# A nanobody against a bacterial DUF6922 domain-containing protein

Target: MQSNLPKNLNKYFWDTNISNLSLEKNSTYIIERLLELGDLNELEWLNKNYSKEQISKILQSSRRISPKTGNFFSIYYGIPKESLVCMKKHSI

Starting nanobody, numbered sequentially like the target: QVQLQESGGGLVQPGGSLRLSCAASGSISRFLLLGWYRQPPGKQREWVATITSIDVIVYADSVKGRFAISRDNAKNTVYLQMNDLKPEDTAVYYCNAANLRGESWGQGTQVTVSS

Co-folded model of the target and the binder:
Amino acid sequence: MQSNLPKNLNKYFWDTNISNLSLEKNSTYIIERLLELGDLNELEWLNKNYSKEQISKILQSSRRISPKTGNFFSIYYGIPKESLVCMKKHSI
Amino acid sequence: QVQLQESGGGLVQPGGSLRLSCAASGSISRFLLLGWYRQPPGKQREWVATITSIDVIVYADSVKGRFAISRDNAKNTVYLQMNDLKPEDTAVYYCNAANLRGESWGQGTQVTVSS
């Protein structure tokens, strides 16, 4: 049930007070940030705290994840690259 | 930086099988993506198969049903079982280990499927 992030993740959330983040209410923000900036331990934490389905939906809909990150995790989670908004070309 | 060394390549008849191994100098469990690529003669290197740290496995369409990727974390080794080999599978096969930030490549092992 508990919503607070571990304190060792504080360095990834410099723009907010990490104790104010809810795992449920702020899931998009947390997932986006840790996918973009985290490493192996942070990804392990994400996979323990969120389902593949939750993470995959964020990957598919996020406009904040870079194309490099999107490409990498589309492979990692087994998602078609063309389904990711961050990898779609919209305009020049 | 992990060092990777492939082995198990060789000459095989069409329809035959080979098992490639990729031995790592360090722990392969520290990499999010482990995979095989190949470079056919005169062509660009192309992706073949990936196994992830959460055991998601993905194959290129051209090898699905014929190739199987696996790993043994205790031995720090990635495998590619290649069955029903075809002349178009002739290539230098490369092992790759990657995180978001970087990747390591092996030196490659030659696979030749004679028609």

None of these binders has been made or tested; all structures and binding effects are computed predictions.

## CDR2 and the target's tyrosines

Q: Binder T52 rests against target Y76, and binder V56 against target Y77. After T52Y/V56I, is binding predicted to be more or less avid?

A: Far less avid, so the starting design remains the baseline. No reliable pose emerges. Tyrosine may be too bulky at 52, though the changes are not tested separately.

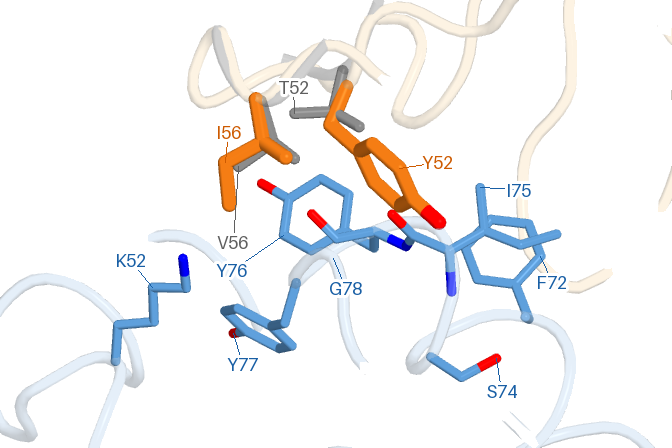
T52Y/V56I is overlaid on the baseline pose near target Y76 and Y77, with old side chains gray, new ones orange and target residues blue. These views use one predicted model apiece and draw its polar contacts as dashes; the text counts only contacts that most of the models share.

Q: Binder I54 lies against target Y76 and Y77, while binder A98 grazes target F72. What is the predicted verdict on I54F/A98S: tighter, looser or the same?

A: Looser, and the placement is uncertain. A rigid ring may fit the tyrosines less well than isoleucine, or serine may disturb CDR3.

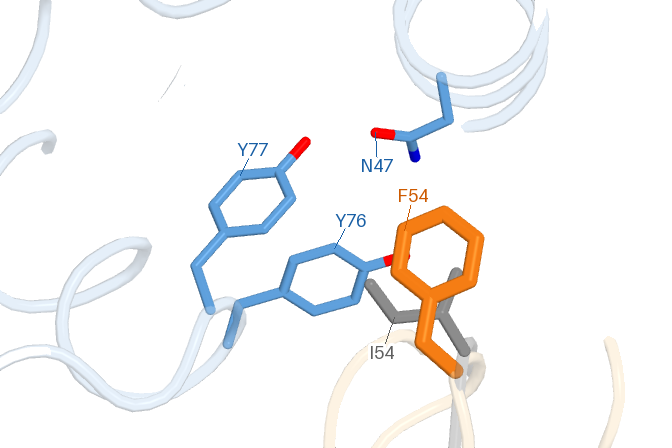
I54F is shown with target N47, Y76 and Y77.

## The patch around the target's F72

Q: Binder L32 nestles among target L40, L43, F72 and Y76. Binder S29 brushes target L40, and binder N99 brushes target F72. Does S29I/L32I/N99F cost any predicted binding?

A: Yes, a great deal, and no dependable pose remains. Isoleucine branches closer to the backbone than leucine and may fit this patch poorly, but either other change could contribute.

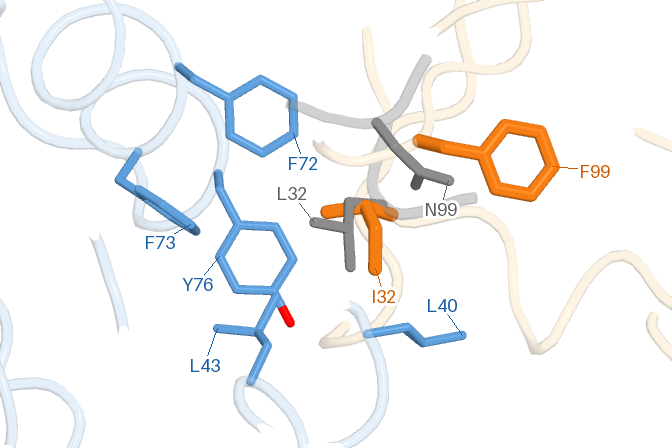
L32I and N99F are shown with target L40, L43, F72 and Y76.

Q: Binder L32 and L100 both press on target F72. Following L32W/L100Y, how does predicted binding compare with the baseline?

A: It is worse, and the mutant cannot be placed with confidence. The aromatic replacements may crowd a surface that suits leucine.

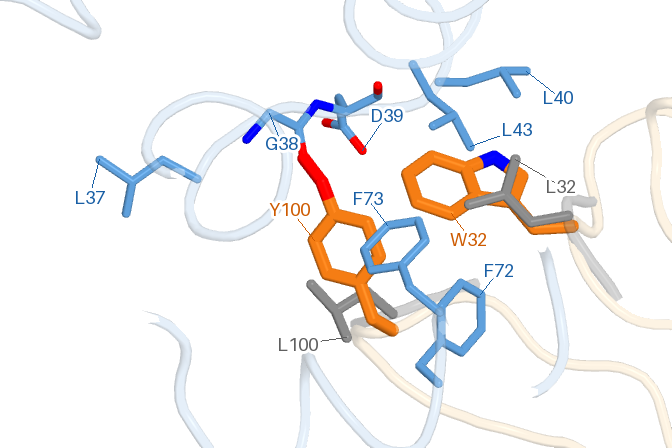
L32W/L100Y is shown with target D39, L40, F72 and F73.

Q: Binder L33 sits against target F72, I75 and Y76; binder D55 makes no lasting contact. After L33I/D55G, is more or less avid binding expected?

A: More avid, and both changes enter the baseline. I33 keeps the same partners, G55 stays clear, and binder R101 loses its hydrogen bond to the target's L37 backbone. These contacts do not explain the gain. Isoleucine may fit more snugly, or glycine may relax the CDR2 turn.

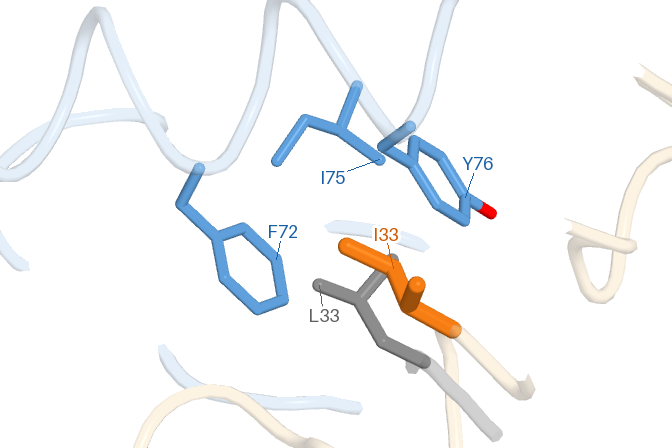
L33I is shown with target F72, I75 and Y76.

Q: Binder I33 meets target F72, I75 and Y76, and binder N99 skims target F72. Is I33L/N99T predicted to bind tighter, looser or the same?

A: Much looser. L33 misses target I75, binder V56 leaves target Y77, and T99 only grazes target D39 and F72. Poorer hydrophobic packing is a plausible cause, though neither change is isolated.

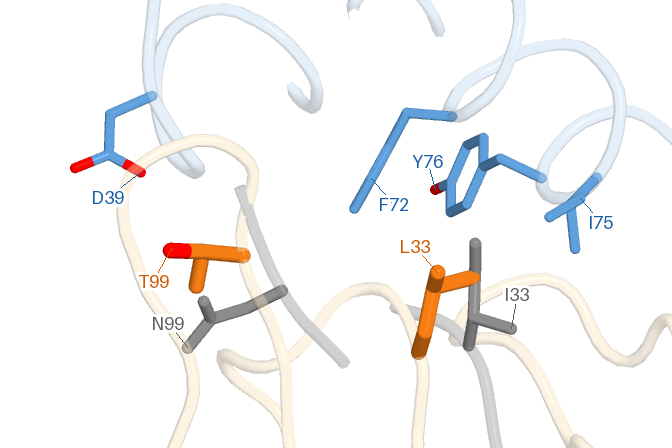
I33L/N99T is shown with target D39, F72, I75 and Y76.

## Along the rim and the target's I75

Q: Binder R30 grazes target L40, binder V56 leans on target Y77, and binder L100 now covers target D39, F72 and F73. Does R30K/V56I/L100P cost anything in modelled binding?

A: No, it roughly holds, and the baseline stays. K30 settles against target L40, I56 adds target G78, and P100 keeps leucine's partners. Binder R101 loses the salt bridge that it makes to target D39 in the baseline, so gains and losses may cancel. That V56I is tolerated here points toward T52Y as the trouble in the first mutant.

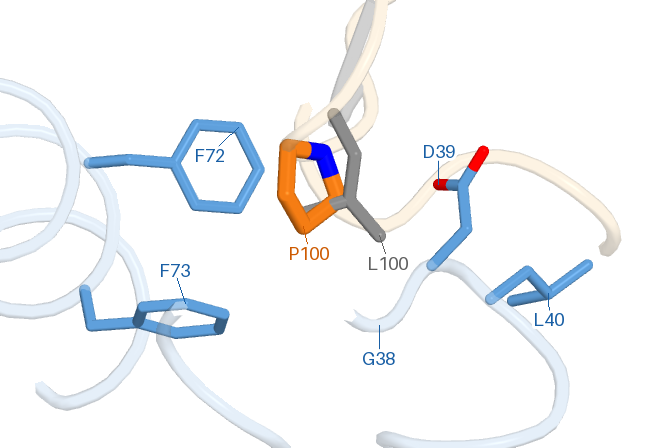
L100P is shown with target D39, F72 and F73.

Q: Binder T50 just reaches target I75, and binder S53 hydrogen-bonds to target Y76. How does T50I/S53K compare with the baseline in predicted binding?

A: It binds worse, despite new contacts. I50 packs against target I75, while K53 lies against target Y76 and forms a salt bridge with target E44. Binder V56 reaches target G78, and binder R101 hydrogen-bonds to the target's G38 backbone. However, serine's hydrogen bond is gone and binder L100 leaves target F73. An exposed salt bridge may not repay those losses.

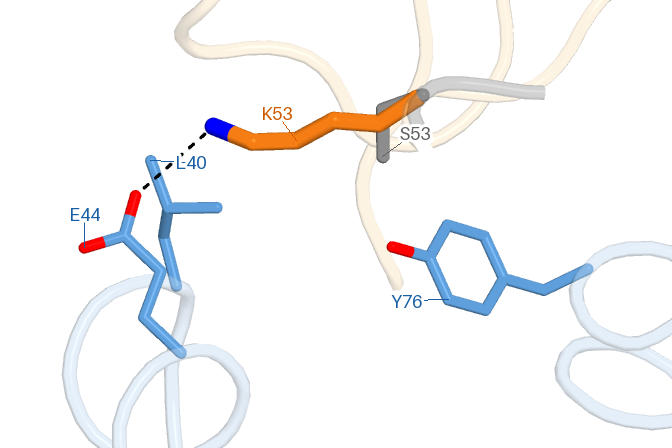
S53K is shown with target L40, E44 and Y76.

Q: Binder I33 contacts target F72, I75 and Y76, and binder V56 contacts target Y77. After I33Y/V56T, is modelled binding more or less avid?

A: Far less avid, with no trustworthy pose. Tyrosine may overfill the space at 33, and threonine puts a hydroxyl where valine offers a nonpolar surface.

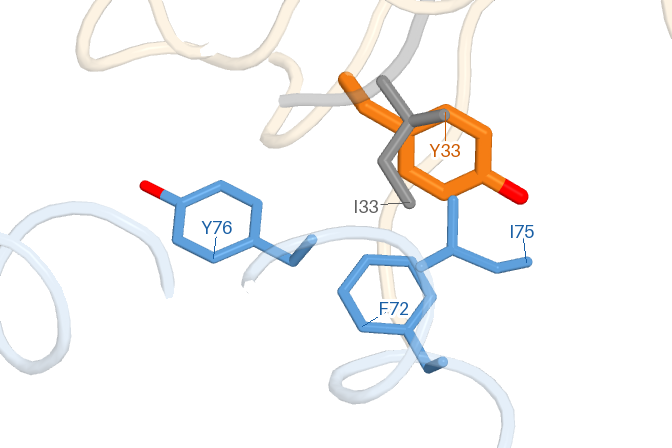
I33Y is shown with target F72, I75 and Y76.

Q: Binder F31 and V58 have no steady partners on the target, and binder N99 brushes target F72. What is the computed verdict on F31I/V58L/N99T: tighter, looser or the same?

A: Much tighter, and all three changes join the baseline. I31 stays clear, L58 lightly touches target I75 and G78, and T99 still grazes target F72. Binder R30 gains a salt bridge to target D39. The effect may be indirect, through loop shape, and no single change can claim it. N99T also appears in the unfavorable I33L/N99T, which casts suspicion on I33L there.

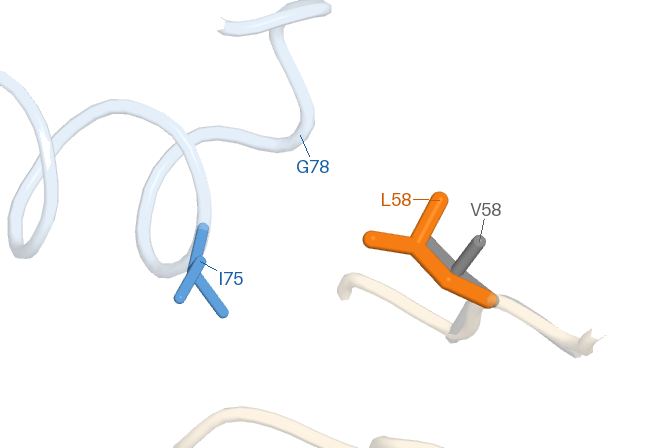
V58L is shown with target I75 and G78.

## The hydrophobic center and its flanking loops

Q: Binder I54 spans target Y76 and Y77, and binder V56 also meets target Y77. Does I54P/V56S cost any predicted binding?

A: Yes, binding is lost. P54 keeps only target Y76, S56 has no stable contact, and binder S53 no longer hydrogen-bonds to target Y76. Uncovering target Y77 probably hurts, and proline may also reshape the loop.

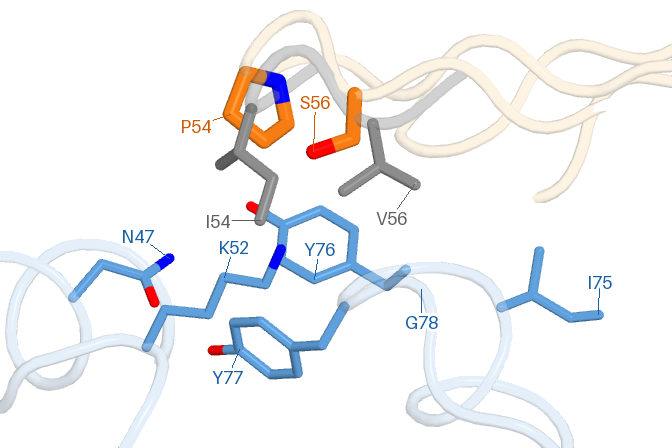
I54P/V56S is shown with target I75, Y76 and Y77.

Q: Binder S29 skims target L40, binder L32 fills the patch of target L40, L43, F72 and Y76, and binder I54 covers target Y76 and Y77. Following S29A/L32D/I54G, how does expected binding compare with the baseline?

A: It is far worse, and the pose is unreliable. Burying aspartate among nonpolar groups is likely costly, as is removing the side chain at 54.

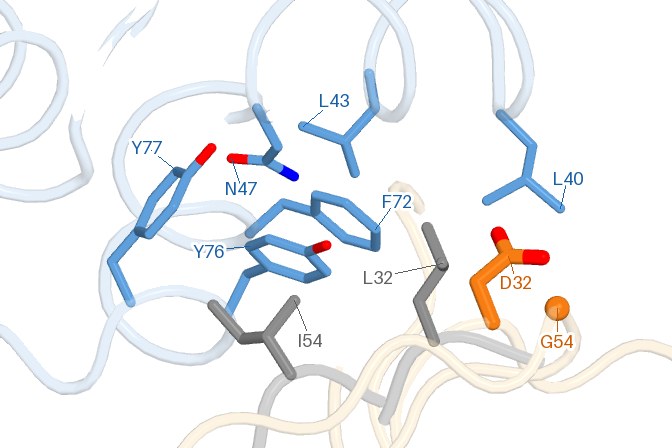
L32D and I54G are shown with target L40, L43, Y76 and Y77.

Q: Binder L32 touches target L40, L43, F72 and Y76, while binder T99 grazes target F72. After L32S/T99V, is predicted binding more or less avid?

A: Far less avid. S32 keeps target F72 and Y76 but cannot reach the target's leucines; V99 still only brushes target F72. Binder R30 trades target D39 for a hydrogen bond to target N41 and a salt bridge to target E44. The lost packing at 32 is the likeliest cause.

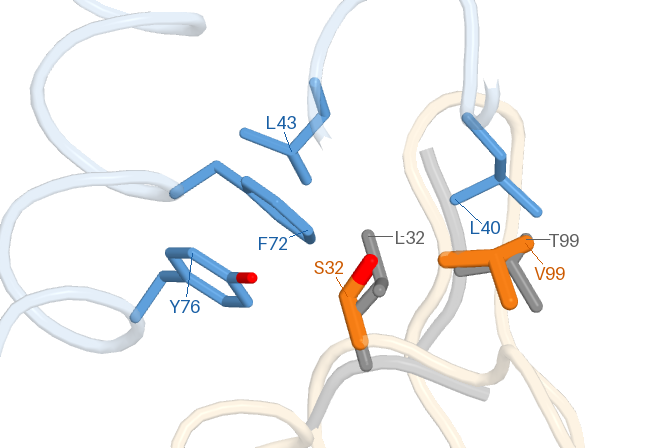
L32S/T99V is shown with target L40, L43, F72 and Y76.

Q: Binder T52 now both packs against target Y76 and hydrogen-bonds to its backbone. Binder L100 covers target D39, F72 and F73, and binder R101 forms a salt bridge with target D39. Is T52F/L100K/R101Y predicted to bind tighter, looser or the same?

A: Much looser, with no convincing pose. The mutant removes a hydroxyl, puts charge beside the target's phenylalanines and gives up the arginine. Any of these could matter.

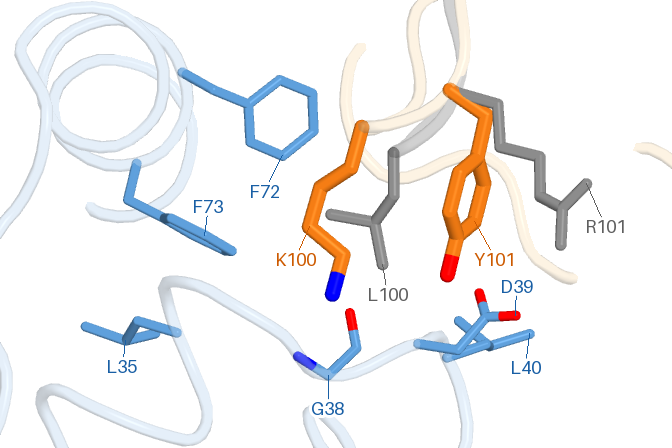
L100K and R101Y are overlaid on the baseline pose near target D39, F72 and F73.

Q: Binder T52 holds the target's Y76 backbone, and binder L100 lies over target D39, F72 and F73. Does T52I/L100A cost any computed binding?

A: Yes, a large amount, and the placement is uncertain. Isoleucine cannot make threonine's side-chain hydrogen bond, and alanine is probably too small to cover what leucine or proline does.

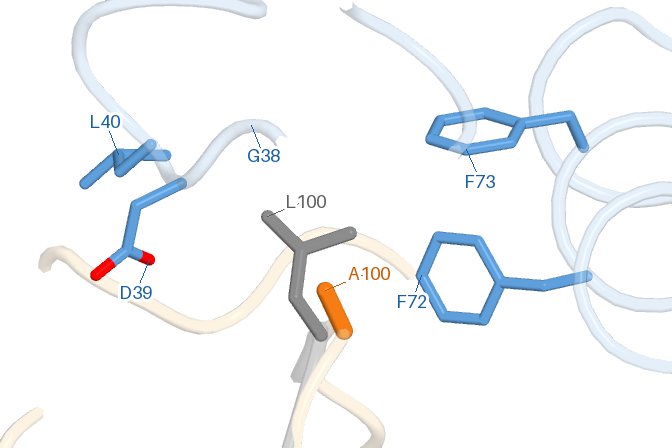
L100A is overlaid on the baseline pose near target D39, F72 and F73.

Q: Binder I33 sits against target F72, I75 and Y76. Binder L58 grazes target I75 and G78, and binder T99 grazes target F72. How does I33L/L58D/T99R compare with the baseline in predicted binding?

A: It binds far worse. L33 keeps all of isoleucine's partners this time, D58 loses contact, and R99 only skims target F72. Binder R30 again leaves target D39 for N41 and E44. The contacts do not single out a cause, although both mutants that restore L33 fare poorly.

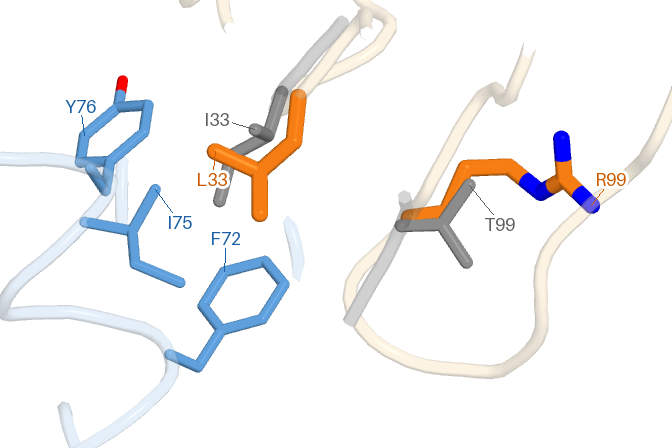
I33L and T99R are shown with target F72, I75 and Y76.

## What the target wants

The best design carries F31I/L33I/D55G/V58L/N99T and is predicted to bind far better than the starting nanobody, with a confidently modelled interface.

Final sequence: QVQLQESGGGLVQPGGSLRLSCAASGSISRILILGWYRQPPGKQREWVATITSIGVILYADSVKGRFAISRDNAKNTVYLQMNDLKPEDTAVYYCNAATLRGESWGQGTQVTVSS

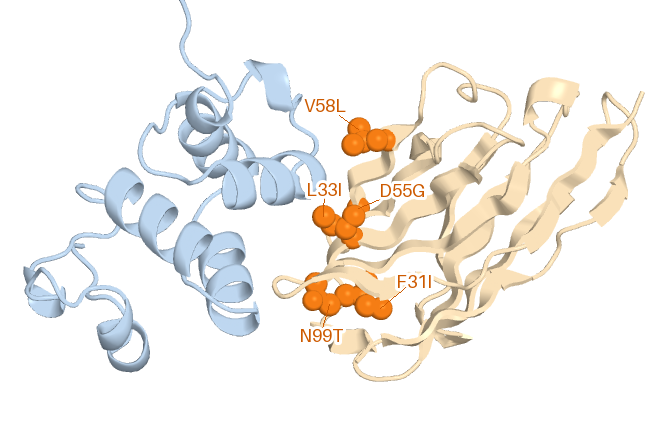
The final complex shows the target in pale blue, the binder in pale orange and the side chains that differ from the start as orange spheres.

The predictions favor medium-sized aliphatic side chains over the target's hydrophobic surface. On the binder, that means leucine at 32 for target L40, L43, F72 and Y76, and isoleucine at 33 for target F72, I75 and Y76. Binder I54 and V56 cover target Y77, and binder L100 covers target F72 and F73. Isoleucine at 56 and proline at 100 appear tolerable.

They also favor small hydroxyl-bearing residues at binder 52 and 53 to hydrogen-bond with target Y76, and arginines at binder 30 and 101 to pair with target D39. Binder I31, G55, L58 and T99 accompany the gains while making little or no contact.

Although these changes are all tested in combination, the predictions argue against aromatic rings at binder 32, 33, 52, 54 and 100, and against very small or polar replacements at 32, 54, 56 and 100.